# Side-chain replacements in a minibinder against GrpE

The target is GrpE, the nucleotide exchange factor of the chaperone DnaK, here from a bacterium of the Terrabacteria group.

Target sequence: MEDNKKDEVLEEVVEEKKEEPKKKSKKVKLDITQEPEFIALQEENAKLMDQLLRKQAEFENYKKRVVEERQRDRKYALQDFLMESIETLDILDKAVNFKTDDQVLKNFLSGFIMVNNRLKNILENYGVVQIDCLNKPFDPTFHSALETVEAEGVETNIVVEVVMTGYMYKDRVLRPAMVKVSK

Starting binder sequence: LHAFLAQLPPKGRKIFIVVLGAVGDFLAKIRATRYARRNPGDHEENRRQKRQLRRARQALRRLLDEAQ

Here is the predicted structure of the unmutated complex.
């Protein structure tokens, strides 16, 4: 669409230069295409056409970049929301698992335990999963070691305690698991 | 829901408030995200909503810690 407007603008430049050439050569030469002034106009026209084509190419490249950026934004649309929401996920999980002997509170919490589990399942369907690291080798890609501890009968460099749950979103680490590892 | 809260001990009331508050925080984040998407140039309101949400989460964390 906009490419057509640029082409039309360039055509008007040719018109301006027409008045000078006719005085010097008009009686002998019938081929105006050989006059120096006509040749100069053709060269200027070619230069302007080249500039238009280069601007068109630049615009096409810009359009391509905009499309690619929009596709990337759609792929990771939930990442910022999820990074801000992880703390709330931790709070909810701890609150619904609060231990109590009060039967009224137990009944309330049992309903929200189901809601909490359903929320986790929905998030899993969108590519959000907890990092499962207990009793597995420490991996600095997915885990952050808070301290090392002595653990009898356990190989060195094994995750022995999860202090704070880590999360993945699709192929990205939202938050590493905070763990204690064996010596 | 006044009568329901009256049946709970003080720690139970805090846990009840934390659970409902956490659900409310998720809803508020969804509303703030929709607002920011529709109004990306309204930086002052988007920053205000971010600050409010952060304060609300901090308050829920403190209340959870007091209940434990």
């Amino acid at each position: 669409m906009e490419d057509n407007k640029k082409d039309e603008v360039l055509e008007e430049v040719v018109e301006e230069k027409k008045e000078e050439p006719k005085k010097k050569s008009k009686k002998v030469k019938l081929d105006i295409t050989q006059e120096p002034e006509f040749i100069a106009l053709q060269e200027e026209n070619a230069k302007l056409m080249d500039q238009l084509l280069r601007k068109q190419a630049e615009f096409e490249n810009y359009k391509k970049r905009v499309v690619e950026e929009r596709q990337r934004d759609r792929k990771y649309a939930l990442q910022d929301f999820l990074m801000e929401s992880i703390e709330t996920l931790d709070i909810l999980d701890k609150a619904v698992n609060f231990k109590t002997d009060d039967q009224v509170l137990k009944n309330f919490l049992s309903g929200f335990i189901m809601v909490n589990n359903r929320l986790k399942n929905i998030l899993e369907n969108y590519g959000v999963v907890q990092i499962d690291c207990l009793n597995k080798p420490f991996d600095p890609t997915f885990h952050s070691a808070l301290e090392t501890v002595e653990a009898e009968g356990v190989e060195t460099n094994i995750v022995v305690e999860v202090v704070m749950t880590g999360y993945m979103y699709k192929d990205r680490v939202l938050r590493p698991a905070m763990v204690k590892v064996s010596k | 829901l006044h009568a329901f809260l009256a049946q709970l001990p003080p720690k139970g009331r805090k846990i009840f408030i934390v659970v409902l508050g956490a659900v409310g925080d998720f809803l508020a984040k969804i509303r703030a995200t929709r607002y920011a998407r529709r109004n990306p140039g309204d930086h002052e309101e988007n920053r205000r909503q971010k600050r409010q949400l952060r304060r609300a989460r901090q308050a829920l964390r403190r209340l959870l810690d007091e209940a434990q």

Every structure described here, like every gain, loss or tie in binding, is computed rather than measured.

The 68-residue binder has three helices and lies against a mostly helical surface of GrpE. Its second helix supplies most of the interface: I15 meets target F98, V19 sits among target A95, V96, F108 and F112, and F26 rests against target F81, S85, L89 and L119. From the first helix, F4 covers target V104 and F108. The third helix brings leucines to target I91 and basic side chains to target E84 and E87.

Each variant is built on the parent sequence, meaning the best design so far, and is compared with it.

## 1. F26Q

The F26Q variant is predicted to engage the target far less strongly than the parent sequence does. F26, in the second helix, lies against target F81, S85, L89 and L119. Glutamine is a polar substitute in these mostly nonpolar surroundings, and the variant cannot be placed reliably on the target. This suggests that the starting design depends on the ring's packing. F26 stays.

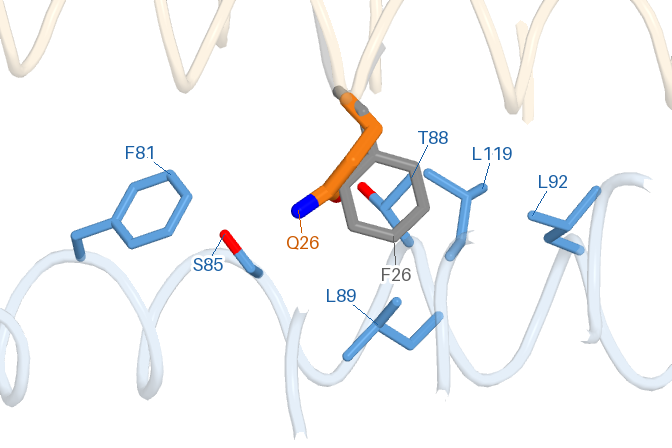
F26Q near target F81, S85, L89 and L119, with the old side chain in gray, the new one in orange and target residues in blue. Dashes in these pictures mark polar contacts in a single prediction; some don't hold up in repeat predictions, and the text doesn't count them.

## 2. F4I+I15E

The binder is altered by F4I+I15E, and its predicted grip loosens greatly. In the parent sequence, F4 touches target V104 and F108, and I15 touches target F98. The variant has no dependable modelled position. A charge beside the target's aromatic ring is a plausible cause, though the effects of the two replacements cannot be separated. Neither is kept.

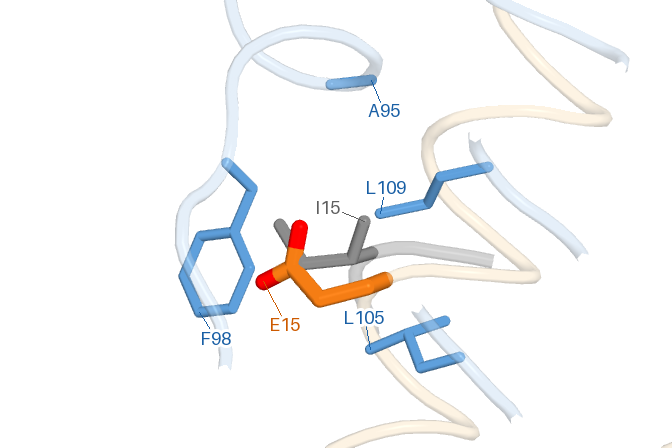
I15E beside target A95, F98, L105 and L109.

## 3. L20D+F26Y

Grafting L20D+F26Y onto the parent sequence sharply weakens its computed grip. L20 ordinarily leans from the second helix onto target F108 and F112, where an aspartate would have to shed water without gaining a charged partner. Tyrosine keeps the ring at position 26, so L20D is the likelier culprit, but there is no trustworthy model of the complex to confirm it. Both are dropped.

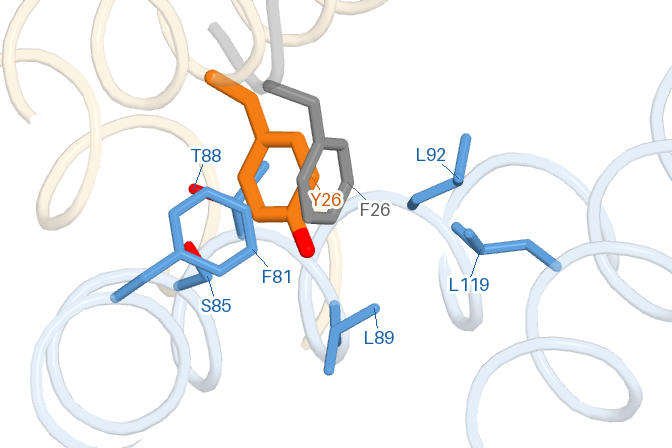
F26Y, laid onto the earlier design's pose, near target F81, S85, L89 and L119.

## 4. V19F

Benchmarked against the parent sequence, V19F ranks far lower for predicted binding. V19 is enclosed by target A95, V96, F108 and F112. Phenylalanine is also hydrophobic, yet the variant finds no convincing fit, probably because the ring is too large for the space. Valine is retained.

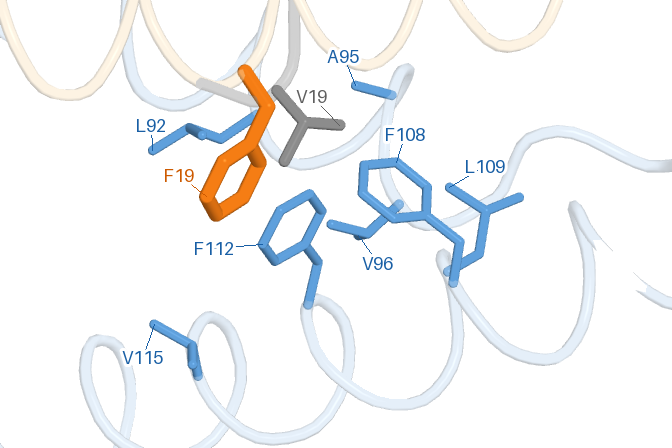
V19F among target L92, A95, V96, F108 and F112.

## 5. F16A+D25V

F16A+D25V is predicted to make a much better binder. Both second-helix positions keep their partners: A16 still touches target F108, and V25 lies against target T88, without the hydrogen bond that aspartate made. Elsewhere, binder K29 gains a salt bridge to target E84, binder R57 reaches target T88, and binder Q68 meets target F98.

Valine removes a negative charge near the target's acidic E84 and E87, while alanine may relieve crowding at target F108. Either or both could account for the gain. This variant becomes the parent sequence.

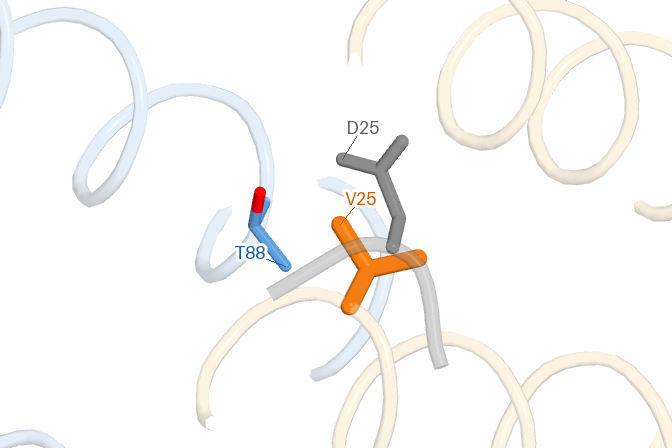
D25V next to target T88.

## 6. I15S

I15S leaves the binder's modelled hold much looser than that of the parent sequence. I15 now spans target F98 and L109, whereas serine reaches only F98. Binder V19 and V23 also lose target L92, and binder T33 loses target F81. A small polar residue here appears to unsettle packing along the second helix. I15 stays.

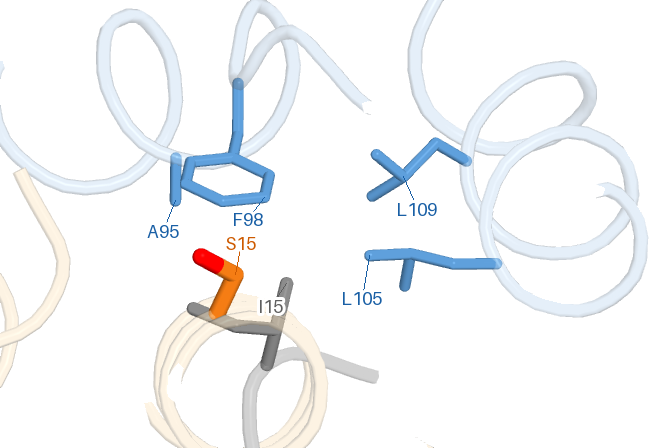
I15S with target A95, F98, L105 and L109.

## 7. P9S

The P9S variant is expected to engage the target about as strongly as the parent sequence does. Position 9 lies in the loop after the first helix, and either side chain only grazes target D102, so little seems to be at stake. A tie does not displace the parent sequence, and proline remains.

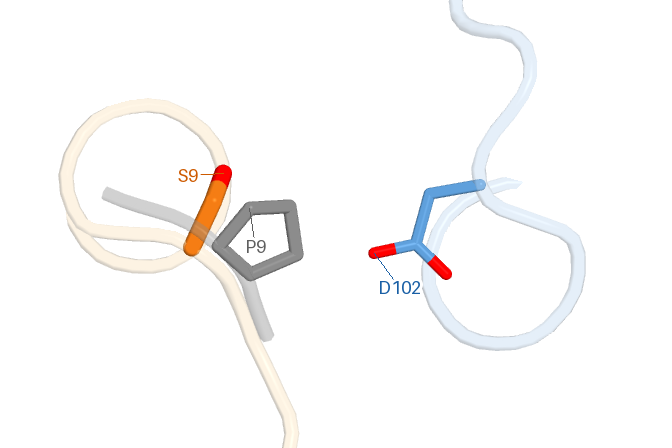
P9S near target D102.

## 8. F4L

With F4L, the binder's predicted grip stays about as it was. Leucine keeps the contact with target F108 but gives up target V104, while binder K11 picks up target F98. A smaller hydrophobic side chain seems adequate on the first helix. The replacement is not carried forward.

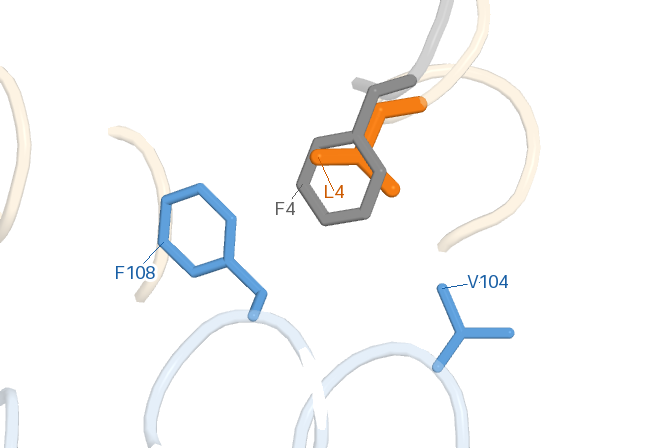
F4L beside target V104 and F108.

## 9. F4Y+K50R

Adding F4Y+K50R to the parent sequence leaves its computed grip essentially unchanged. Y4 preserves the packing against target V104 and F108 and adds a hydrogen bond to the V104 backbone. In the third helix, K50 had a salt bridge to target D80, which R50 hardly reaches. The gain and loss may cancel, or both may be minor. Neither replacement is kept.

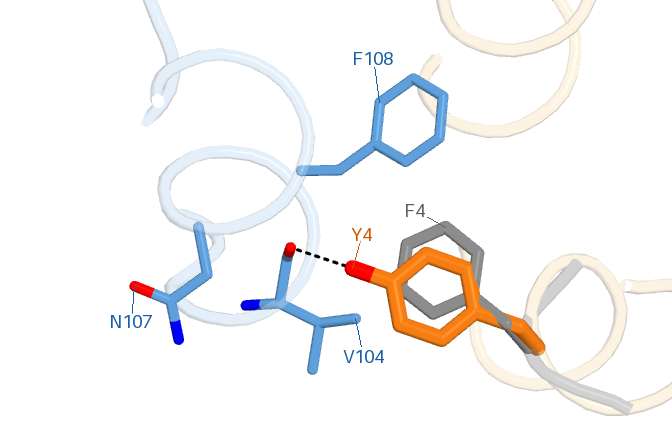
F4Y with target V104, N107 and F108.

## 10. I30P

Set against the parent sequence, I30P ranks about equally for predicted binding. I30 touches target F81, while proline has no lasting target contact. Binder T33 and Q68 lose target F81 and F98 respectively, and binder R54 gains a salt bridge to target E84. Proline usually disrupts a helix, and the contacts do not fully explain why it is tolerated here. I30 remains.

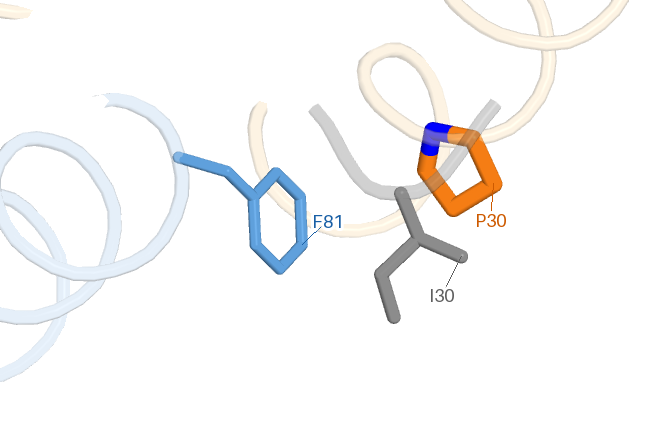
I30P near target F81.

## 11. F26Y+R57V

F26Y+R57V is probably a neutral change, according to the prediction. Y26 keeps target S85 and L119, trades target T88 for L89 and L123, and donates a hydrogen bond to the L119 backbone. In the third helix, V57 forfeits arginine's salt bridges to target E84 and E87, although binder R54 now pairs with E84. Binder K29 and I30 also lose target F81. These shifts may offset one another, and the parent sequence stands.

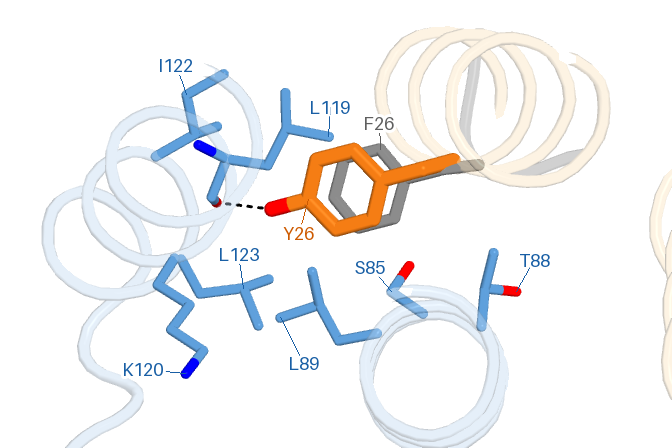
F26Y among target S85, T88, L89, L119 and L123.

## 12. L64W

L64W leaves the predicted hold on the target much as it was. Near the end of the third helix, tryptophan covers the same target residues as leucine: I91, K94 and A95. Nearby salt bridges rearrange, with binder R61 replacing R57 at target E87 and binder K50 losing its bridge to target D80. The site appears to accept extra bulk without rewarding it, so L64 stays.

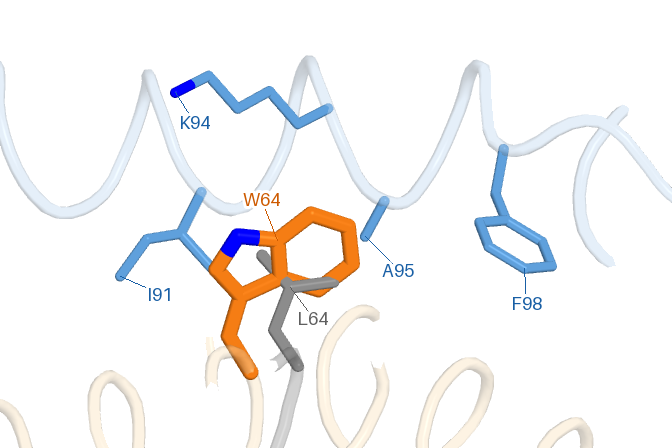
L64W beside target I91, K94, A95 and F98.

## 13. F26Q

Made on the current parent sequence, the F26Q variant is predicted to engage the target about as strongly as that parent does. Glutamine gives up the ring's contacts with target T88 and L119, but stays against target S85 and forms a hydrogen bond to it.

The same replacement is very costly in variant 1, and the two backgrounds differ only by F16A+D25V. That pair apparently makes the interface less reliant on F26, which shows how an outcome can depend on the surrounding sequence. F26 is retained.

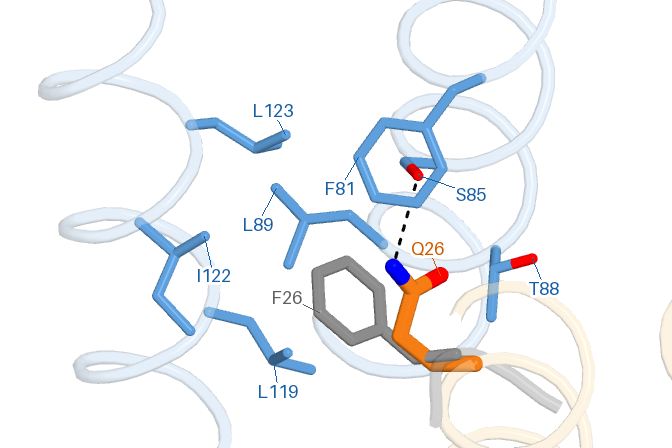
F26Q with target F81, S85, T88, L89 and L119.

## 14. F4H+R57E

The binder is altered by F4H+R57E, and its modelled grip is about the same. H4 loses target F108 and only brushes V104. E57 exchanges the salt bridges to target E84 and E87 for a like-charge approach to E87, but it also forms hydrogen bonds to target T88 and touches I91. Binder K29 swaps its salt bridge for hydrogen bonds to target T88 and the E84 backbone. This polar network seems able to reorganize around a charge reversal. Neither replacement is adopted.

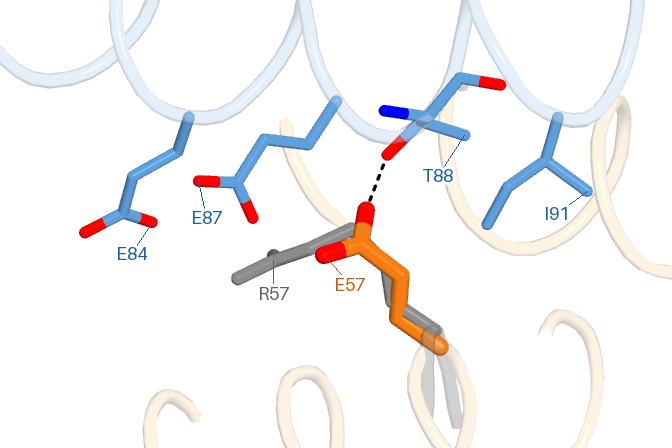
R57E near target E84, E87, T88 and I91.

## 15. V19Y+I30F

Grafting V19Y+I30F onto the parent sequence greatly loosens its predicted grip. V19 is surrounded by target L92, A95, V96, F108 and F112, and I30 touches target F81. No reliable arrangement emerges for the variant. Given the result for V19F, crowding by tyrosine is the likely cause, though I30F may contribute. Both are discarded.

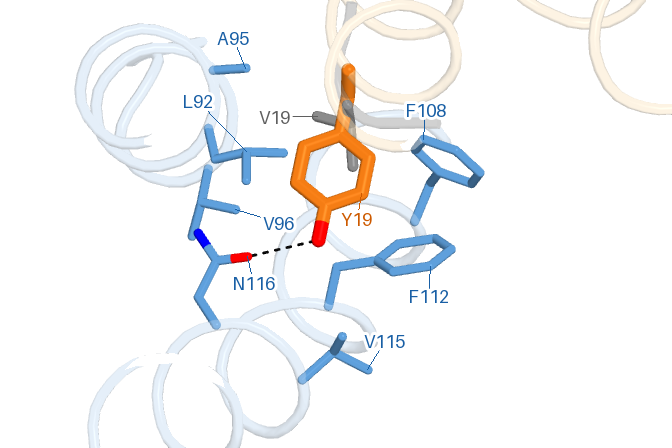
V19Y among target L92, A95, V96, F108 and F112.

## 16. I15L+A22M

Compared with the parent sequence, I15L+A22M ranks far lower for computed binding. I15 fits against target F98 and L109, and A22 against target L92, but the variant's position is too uncertain to assign contacts. Methionine may be too long for the gap that alanine occupies, or leucine's different branching may spoil the fit at position 15. Neither is carried forward.

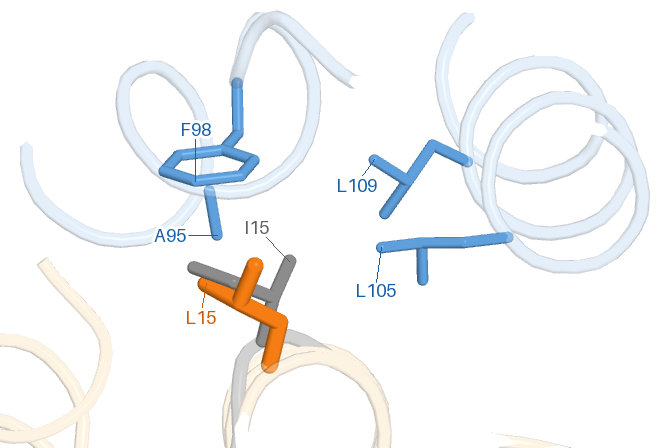
I15L beside target A95, F98, L105 and L109.

## 17. T33Y

T33Y yields what is predicted to be a better binder. Toward the far end of the second helix, threonine touches only target F81, whereas tyrosine extends to target A77, L78 and Y126 as well. Binder V23 and F26 also gain target L119 and L123 respectively. The added packing probably outweighs the lost salt bridges from binder K29 to target E84 and binder K50 to target D80. This variant becomes the parent sequence.

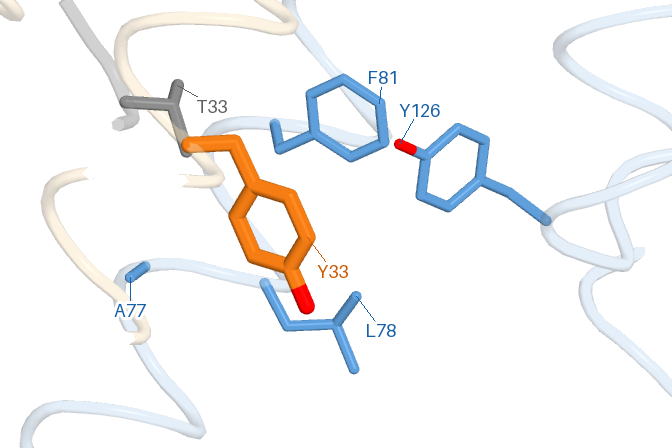
T33Y with target A77, L78, F81 and Y126.

## 18. A22I+F26H

A22I+F26H leaves the expected hold far looser than that of the parent sequence. I22 touches target T88 and I91 in addition to L92. H26 keeps target S85 and L89 and forms a hydrogen bond to T88, but loses L119, I122 and L123. Binder I15 and V18 also lose target A95, and binder V23 loses target L119. Isoleucine may be propping the helix away from the target, although the more polar histidine could share the blame. The pair is not kept.

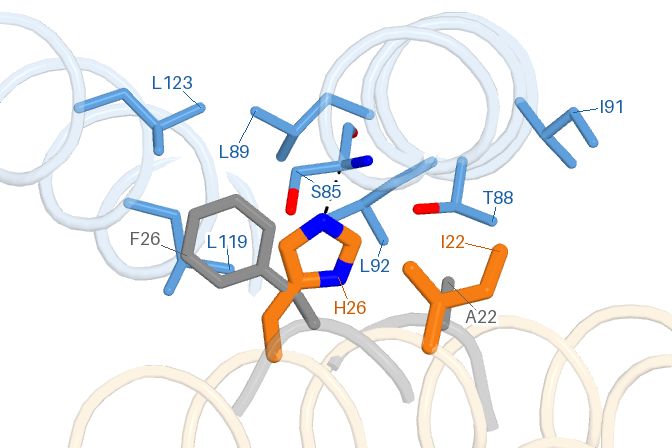
A22I+F26H near target S85, T88, I91, L92, L119 and L123.

## The best design and what GrpE favors

The best design overall is variant 17, which carries F16A+D25V+T33Y. It is predicted to bind far better than the starting design, and its interface is modelled with confidence.

Final binder sequence: LHAFLAQLPPKGRKIAIVVLGAVGVFLAKIRAYRYARRNPGDHEENRRQKRQLRRARQALRRLLDEAQ

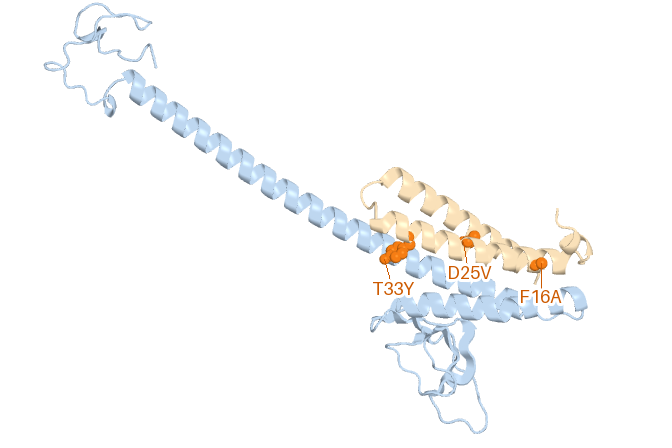
The whole final complex, with the target in pale blue, the binder in pale orange and the side chains that differ from the start as orange spheres.

The predictions favor a closely fitted, hydrophobic face on the binder's second helix. It has isoleucine at 15 against target F98 and L109, a compact valine at 19, leucine at 20 against target F108 and F112, and a small alanine at 22 against target L92. The evidence for 20 and 22 comes only from paired replacements. Alanine at 16 and valine at 25 are favored as a pair, while tyrosine at 33 helps by itself, apparently by covering the patch around target L78, F81 and Y126.

Binder positions 4, 9, 30, 50, 57 and 64 each accept at least one alternative with little predicted effect. Position 26 does too once A16 and V25 are present, although phenylalanine is the safer choice across backgrounds. Basic residues complement the target's D80, E84 and E87, but individual salt bridges appear exchangeable.

The predictions argue most clearly against aromatic rings at 19 and polar side chains at 15. With less certainty, they also argue against a negative charge at 20 and added bulk at 22.